# Reading mutations in a minibinder against baseplate assembly protein J

The starting design was an 88-residue minibinder modelled against baseplate assembly protein J from Escherichia coli.

Target sequence: MERVADYIAGHTDPITGLIVGQPDGVNVTVFAPESKPVNPRIYISPKTAELKQAITHAINTMFFNEVTPGGALAPSRIIRAVAGVTGLDDFEVRFPTEIQRSENTELLTPGTIEWL

Starting binder: LSEELRRRAGGGYGNLIGVRVRNDPKYIYELVEFLRRKYPNVELKEDKDFYYIYVKAEEGLPPEKLEEFVFKIARDVEDFLREIRRRQ

Here is the predicted structure of the unmutated complex.
Amino acid sequence: MERVADYIAGHTDPITGLIVGQPDGVNVTVFAPESKPVNPRIYISPKTAELKQAITHAINTMFFNEVTPGGALAPSRIIRAVAGVTGLDDFEVRFPTEIQRSENTELLTPGTIEWL
Amino acid sequence: LSEELRRRAGGGYGNLIGVRVRNDPKYIYELVEFLRRKYPNVELKEDKDFYYIYVKAEEGLPPEKLEEFVFKIARDVEDFLREIRRRQ
């Protein structure tokens, strides 16, 4: 931490992170994208702990594999993740209903699911 | 700690590290290939002002390990840029 702080102080982009390669007038910045959580609202039947856990895992896996900074997340991707779970009688994704977007310095992340 | 610190340390799940470069460097595709030799998941995006190279970290890294990964990538990028300068 102390060595990391010393390095950051010498090369810090005041907005997002580390500046490297500046001698030729080209700023190259290494940064961690800021998290932008998406909190789905999902109705399921039957409403069991096993199904909640399976759906949560499917959604987390979808976010990890498919979401990139600056990208768009259509509600259909969440619907597909839920639909892939076996044992559901019925479900409805009530949020999100529109494409979720992030800036190139932000990453959409799986937040808390509200079970309906 | 504070919500702000958590957000900035990539408390956002996904654990991606970005490399932002002005949208004019002649070496951008060479840099992408260099990073792809070291890291399995490297993507390139651009807008009118910048190139963005994204490198996936391991899933679920704690903030301390994510910070180490950021510095590892920063050192690798610096090494690449020094090599480019040496050729010139």
């Amino acid at each position: 931490m102390e060595r990391v702080a010393d390095y950051i102080a010498g090369h810090t982009d005041p907005i997002t992170g580390l500046i490297v390669g500046q001698p030729d007038g080209v700023n190259v910045t290494v940064f961690a994208p800021e998290s932008k959580p998406v909190n789905p609202r999902i109705y399921i039947s039957p409403k069991t702990a096993e199904l909640k856990q399976a759906i949560t895992h499917a959604i987390n896996t979808m976010f990890f594999n498919e979401v990139t900074p600056g990208g768009a997340l259509a509600p259909s991707r969440i619907i597909r993740a839920v639909a892939g779970v076996t044992g559901l009688d019925d479900f409805e994704v009530r949020f999100p209903t529109e494409i979720q977007r992030s800036e190139n310095t932000e990453l959409l992340t799986p937040g808390t699911i509200e079970w309906l | 700690l504070s919500e702000e610190l958590r957000r900035r340390a990539g408390g956002g799940y996904g654990n991606l590290i970005g490399v932002r470069v002005r949208n004019d460097p002649k070496y951008i595709y060479e840099l992408v290939e260099f990073l792809r030799r070291k890291y399995p998941n490297v993507e390139l995006k651009e807008d009118k002002d910048f190139y963005y190279i994204y490198v996936k970290a391991e899933e679920g890294l704690p903030p301390e390990k994510l910070e180490e990964f950021v510095f590892k990538i920063a050192r690798d990028v610096e090494d690449f840029l020094r090599e480019i300068r040496r050729r010139q």

Every structure and effect on binding described here was computed, and none was measured.

The binder's first strand paired with a target strand, with backbone hydrogen bonds from binder Gly18 and Arg20 to target Phe31 and Thr29. Its second and third strands reached target Phe64, Thr68, Pro69 and Asn104. Its third helix lay along a nonpolar surface that included target Leu18, Val20, Val28 and Val30, while its first helix sat near target Ile15 and Glu34.

Each trial mutated the best design so far, called the baseline, and was compared with it. All mutations were in the binder.

## Trial 1: p.Glu43Pro/p.Asp47Asn

This pair in the second strand left predicted binding about the same. Proline gave up Glu43's faint contact with target Thr68, and Asn47 only brushed target Asn104, to which aspartate had made a hydrogen bond. That bond seemed dispensable in this combination. The starting design remained the baseline.

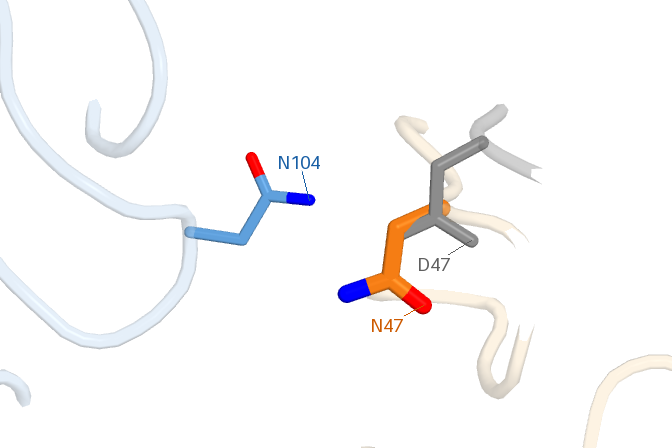
The p.Asp47Asn mutation beside target Asn104, with the old side chain in gray, the new one in orange and the target in blue. The close-ups each come from a single predicted structure, whose polar contacts are dashed; the description keeps to bonds found in a majority of the models.

## Trial 2: p.Val70Phe

Phenylalanine at position 70 was predicted to boost binding. From the third helix, valine had scarcely reached target Leu18 and Val30, whereas the ring rested against both and against target Phe31. The larger side chain probably covered nonpolar surface that valine had left open. This variant became the baseline.

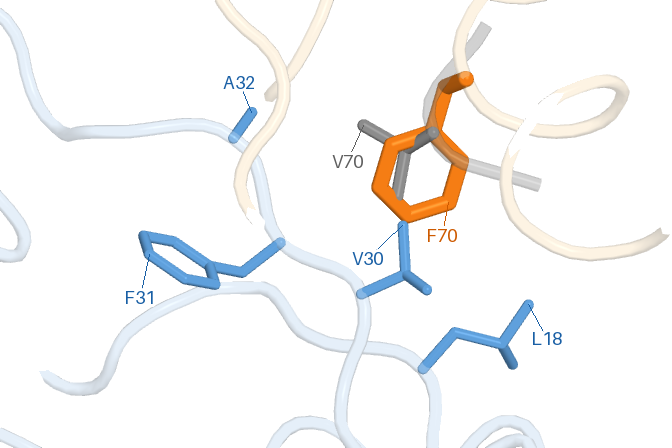
The p.Val70Phe mutation with target Leu18, Val30, Phe31 and Ala32.

## Trial 3: p.Glu4Tyr

Tyrosine at position 4 made little difference to predicted binding. Glutamate, in the first helix, had grazed target Glu34. Tyrosine lay against target Thr16 and Ala32 and hydrogen-bonded to their backbones. The extra contacts brought no clear advantage, and the mutation was not kept.

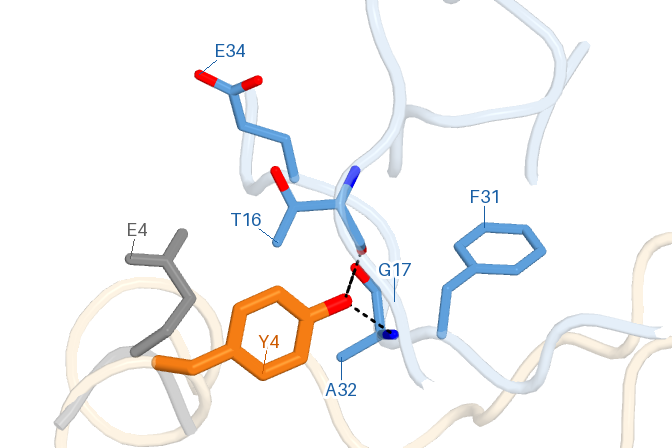
The p.Glu4Tyr mutation near target Thr16, Ala32 and Glu34.

## Trial 4: p.Tyr54Val

Replacing Tyr54 with valine was predicted to diminish binding. Both residues met target Pro69 from the third strand, but valine lost the hydrogen bond to the backbone of target Asn104. Tyrosine's reach and hydroxyl likely suited this spot between two target loops, and new contacts elsewhere did not compensate. Tyr54 stayed.

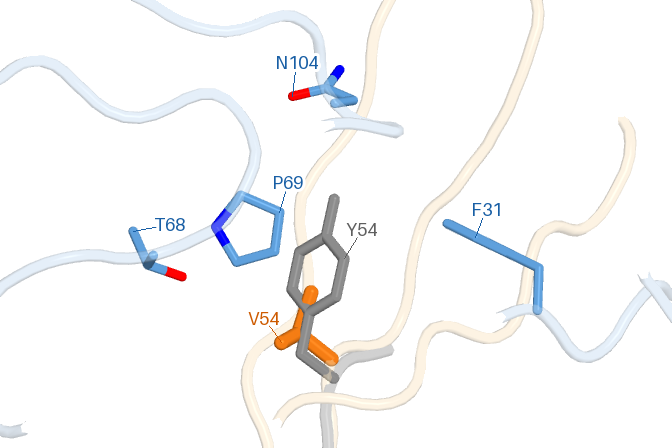
The p.Tyr54Val mutation among target Phe31, Thr68, Pro69 and Asn104.

## Trial 5: p.Val19His

Histidine at position 19 was predicted to diminish binding sharply. Valine, in the first strand, had lightly touched target residues Val28 through Phe31. With histidine the binder shifted: the new side chain met target Val26, binder Leu16 left target Pro69 and Leu107, and binder Tyr13 moved from target Pro110 to Pro69. A bulkier, polar ring probably did not fit beside the paired strands. Val19 was retained.

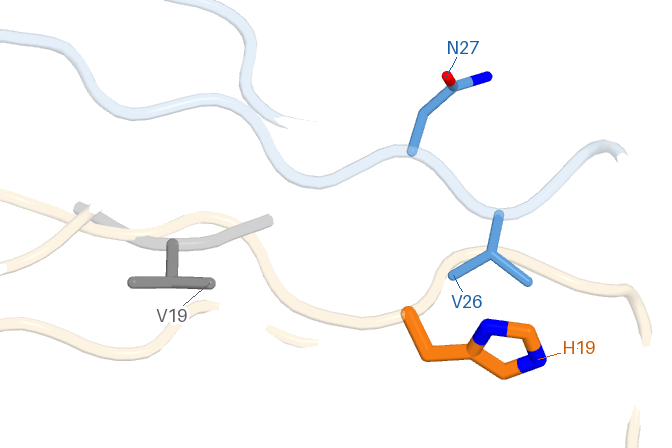
The p.Val19His mutation near target Val26 and Asn27, with the old binder overlaid on the new pose.

## Trial 6: p.Tyr13Gly/p.Phe70Ala

Predicted binding held roughly steady when both rings were removed. In the baseline, the loop residue Tyr13 had leaned on target Asn60 and Pro110, while glycine only skimmed target Leu107 and Thr109. Ala70 kept just a trace of contact with target Val30. Binder Asn15 gained contact with target Phe64, but the contacts did not readily explain why such losses were tolerated. Neither mutation was carried forward.

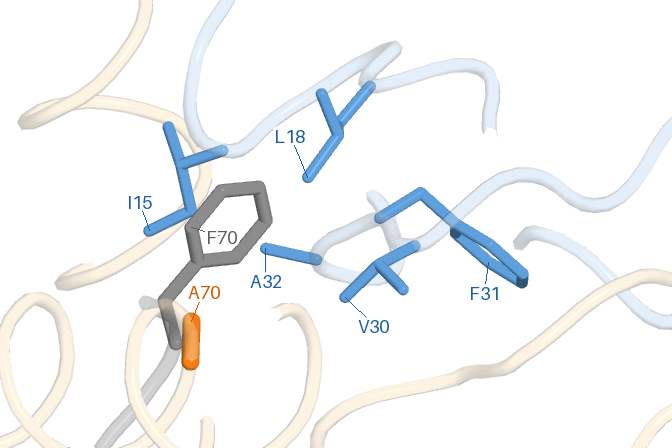
The p.Phe70Ala mutation with target Ile15, Leu18, Val30, Phe31 and Ala32.

## Trial 7: p.Phe71Leu

Leucine at position 71 was predicted to have little effect on binding. Phenylalanine had touched target Leu18 from the third helix, and leucine found no lasting partner. That contact apparently contributed little, and the baseline stood.

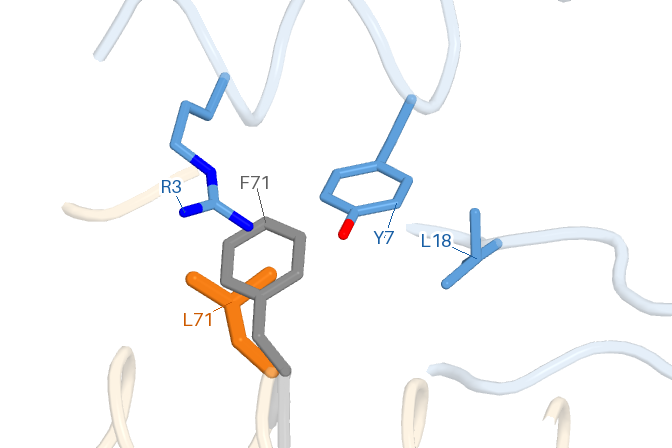
The p.Phe71Leu mutation with target Arg3, Tyr7 and Leu18.

## Trial 8: p.Leu5Phe/p.Phe70Ala

Together, these mutations were predicted to diminish binding. Phe5, in the first helix, engaged target Ala32 more fully than leucine had, but Ala70 lost target Phe31 and hardly reached target Leu18 and Val30. Contacts with target Pro23 and Val26 and a hydrogen bond to target Asn104 also disappeared. Because Ala70 had been tolerated alongside Gly13, the missing ring could not simply take the blame; Phe5 or the combination may have been responsible. Both were dropped.

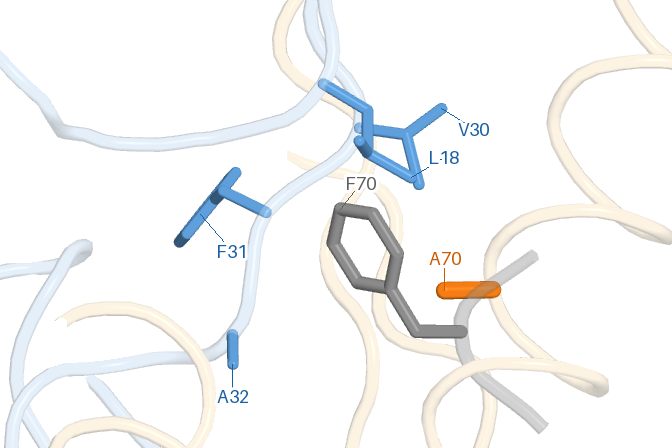
The p.Phe70Ala mutation beside target Leu18, Val30, Phe31 and Ala32.

## Trial 9: p.Leu16His/p.Gly60Pro

This pair was predicted to boost binding. In the first strand, His16 kept leucine's contact with target Pro69 and exchanged target Leu107 for Pro33. Pro60 settled against target Phe64 from a loop where glycine had made no stable contact. Proline sits well on aromatic rings and restricts backbone motion, either of which may have helped, although the trial did not separate the two mutations. Both entered the baseline.

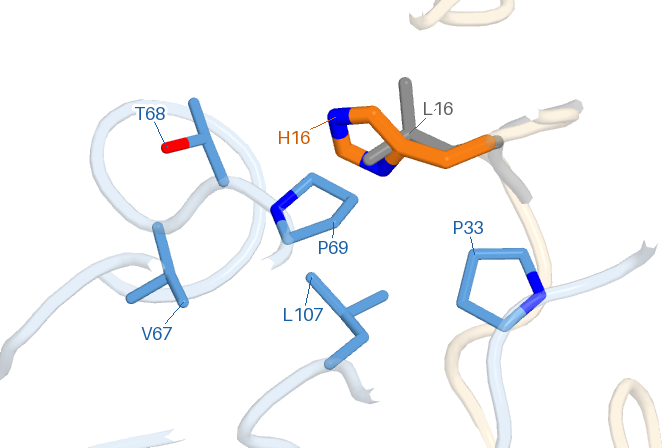
The p.Leu16His mutation among target Pro33, Val67, Thr68, Pro69 and Leu107.

## Trial 10: p.Arg22Glu

Reversing the charge at position 22 left predicted binding essentially unchanged. Like arginine, this first-strand glutamate rested on target Val26. It also engaged target Asn27, with hydrogen bonding that included a link between the backbones. Such bonds may gain little when they replace bonds to water. Arg22 stayed.

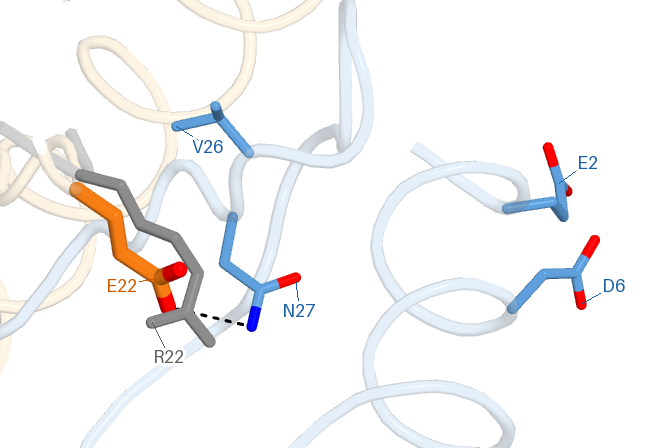
The p.Arg22Glu mutation with target Glu2, Asp6, Val26 and Asn27.

## Trial 11: p.Arg20Gln

Glutamine at position 20 was neutral for predicted binding. It preserved arginine's backbone hydrogen bond with target Thr29 and its contact with target Phe31, suggesting that this strand position did not need a positive charge. The baseline was unchanged.

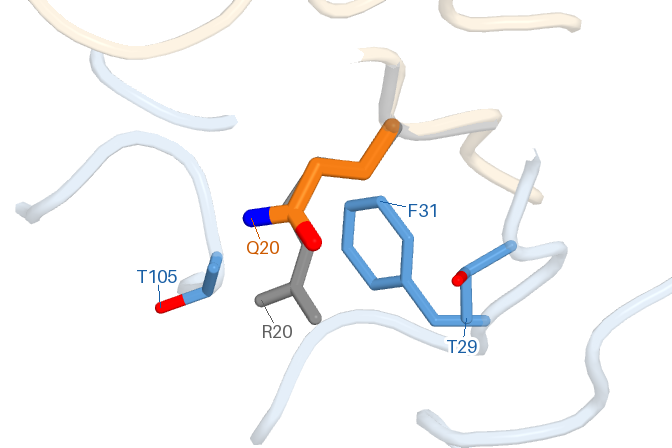
The p.Arg20Gln mutation near target Thr29, Phe31 and Thr105.

## Trial 12: p.Glu58Asp/p.Phe71Trp

No clear change in binding was predicted for these conservative mutations. Either acid at loop position 58 only grazed target Phe64, and either ring at position 71 lay against target Leu18. The larger ring found no additional partner, and neither mutation was kept.

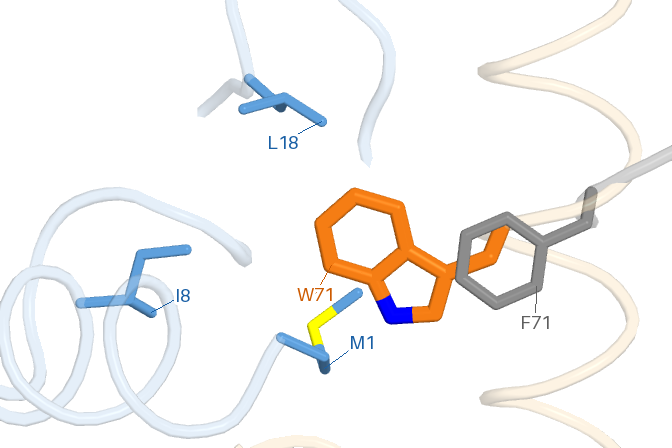
The p.Phe71Trp mutation with target Met1, Ile8 and Leu18.

## Trial 13: p.Leu5Ser/p.Tyr52Ser

The two serines were predicted to diminish binding. Tyr52 had spanned target Phe31 and Asn104 from the third strand, and Leu5 had brushed target Ala32; neither serine held a contact. Binder Arg8 also lost its hold on target Ala32 and Glu34. Removing the tyrosine ring was a plausible cause, but so was disturbing the first helix. Leu5 and Tyr52 remained.

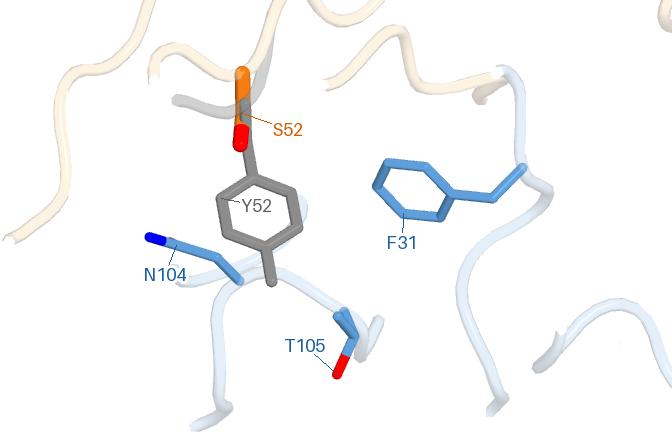
The p.Tyr52Ser mutation beside target Phe31, Asn104 and Thr105.

## Trial 14: p.Glu33Arg

With arginine at position 33, predicted binding stayed level. Neither residue engaged the target from the second helix, which probably explained the indifference to charge. Binder Arg8 lost its hydrogen bond to the backbone of target Ala32 at no evident cost. The baseline stood.

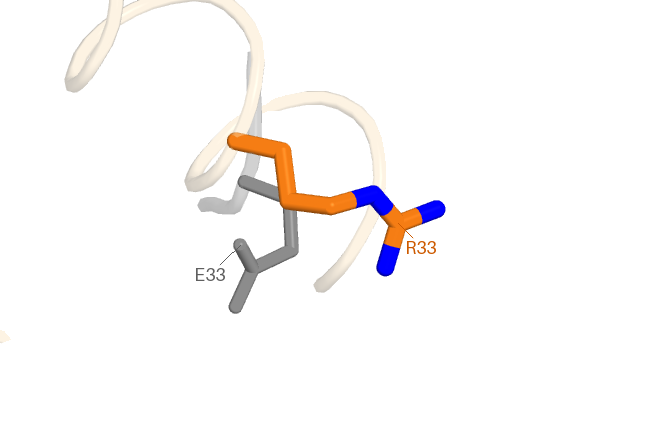
The p.Glu33Arg mutation, with no target residue near enough to be drawn.

## Trial 15: p.His16Met

Methionine at position 16 was predicted to support binding about as well as histidine. It kept target Pro69 but lost target Pro33. Histidine thus seemed replaceable, which hinted, without proving it, that Pro60 had mattered more in their joint gain. His16 stayed.

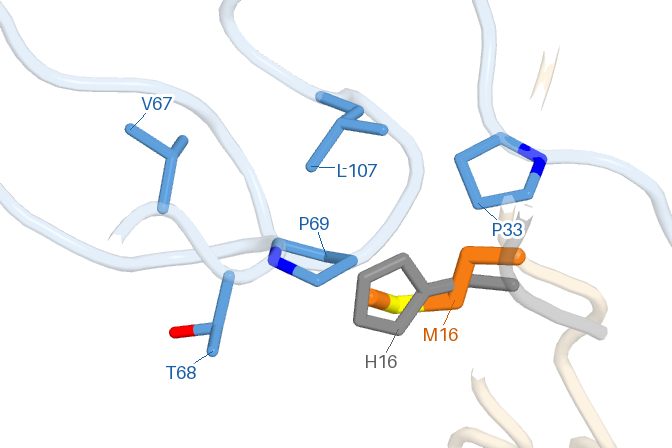
The p.His16Met mutation among target Pro33, Val67, Thr68, Pro69 and Leu107.

## Trial 16: p.Tyr13Pro

Proline at position 13 scarcely altered predicted binding. Tyrosine's contacts with target Asn60 and Pro110 vanished, while binder Arg7 formed a salt bridge with target Glu34. Either the bridge compensated or the ring had contributed little. The mutation was not kept.

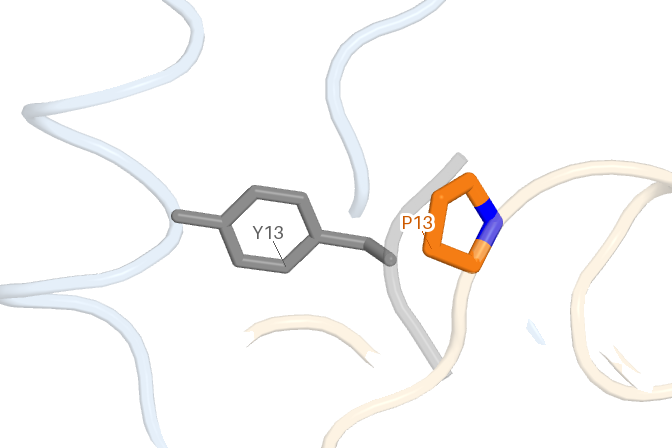
The p.Tyr13Pro mutation, with the old binder overlaid on the new pose and no target residue near enough to be drawn.

## Trial 17: p.Tyr13Trp

Tryptophan at position 13 left predicted binding much as it was. It met target Asn60 and Pro110, just as tyrosine had. Taken with the glycine and proline variants, this suggested a permissive loop position. Tyr13 remained.

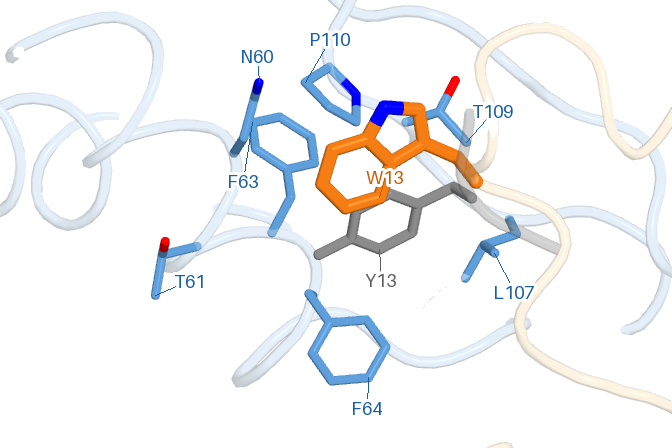
The p.Tyr13Trp mutation near target Asn60, Phe64, Thr109 and Pro110.

## Trial 18: p.Glu59Lys

Lysine at loop position 59 was predicted to boost binding. Like glutamate, it made only glancing contact with target Phe64, so local contacts did not explain the gain. Elsewhere, binder Ser2 formed a hydrogen bond to target Asp13, and binder Leu5 and Arg8 met target Ile15 and Thr16, respectively. A subtle change in seating, or a charge better suited to this acidic target, may have contributed. Lys59 joined the baseline.

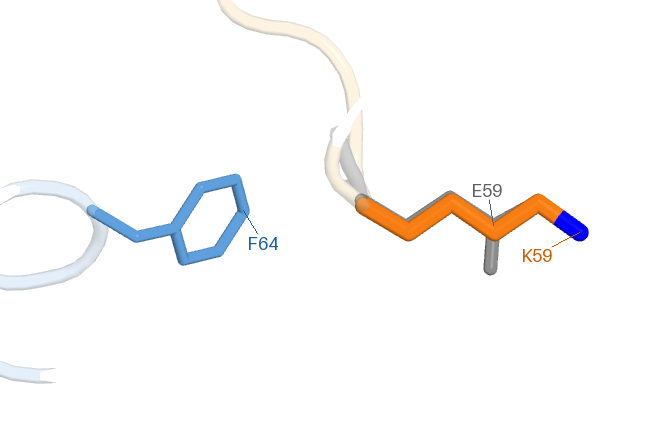
The p.Glu59Lys mutation beside target Phe64.

## Trial 19: p.Lys59Gly

Changing that lysine to glycine was predicted to diminish binding. The light touch on target Phe64 disappeared, as did the contacts of binder Ser2, Leu5 and Tyr13 with target Asp13, Ile15 and Asn60, respectively. Losing the positive charge or loosening the loop could have caused this indirectly. Lys59 was retained.

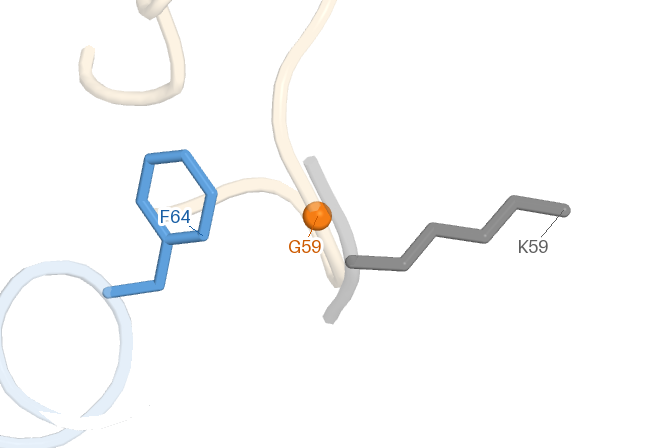
The p.Lys59Gly mutation beside target Phe64.

## The final design: p.Leu16His/p.Glu59Lys/p.Gly60Pro/p.Val70Phe

Best design overall: LSEELRRRAGGGYGNHIGVRVRNDPKYIYELVEFLRRKYPNVELKEDKDFYYIYVKAEKPLPPEKLEEFFFKIARDVEDFLREIRRRQ

Together, these four mutations were predicted to boost binding greatly over the starting design, and the interface was modelled with confidence.

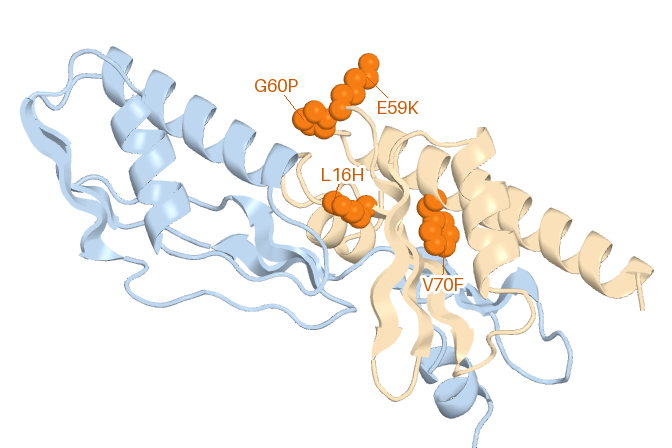
The final complex, with the target in pale blue, the binder in pale orange and the side chains that differ from the start as orange spheres.

## What this target wanted from a binder

The predictions favored a binder that paired its first strand with target Thr29 and Phe31 and kept a compact, nonpolar valine at position 19. Alongside it, binder Ala74, Val77 and Leu81 covered the target's nonpolar strands. Phenylalanine was preferred to valine at position 70 and ultimately reached target Pro14, Ile15, Leu18, Val30 and Phe31, although alanine was tolerated in one combination.

On the third strand, the predictions favored tyrosine at position 54, bridging target Pro69 and Asn104, and probably an aromatic ring at position 52. Near target Phe64 they favored Lys59 over glutamate or glycine, and Pro60, which was introduced only together with His16. Histidine and methionine served similarly at position 16, against target Pro69.

Binder positions 4, 13, 20, 22, 33 and 71 tolerated the replacements tried, and extra contacts there brought no clear predicted benefit. The predictions argued against shortening Tyr54 to valine, placing glycine at 59, and the pairs p.Leu5Phe/p.Phe70Ala and p.Leu5Ser/p.Tyr52Ser. Most strongly, they disfavored a bulky, polar histidine at position 19, in the middle of the strand pairing.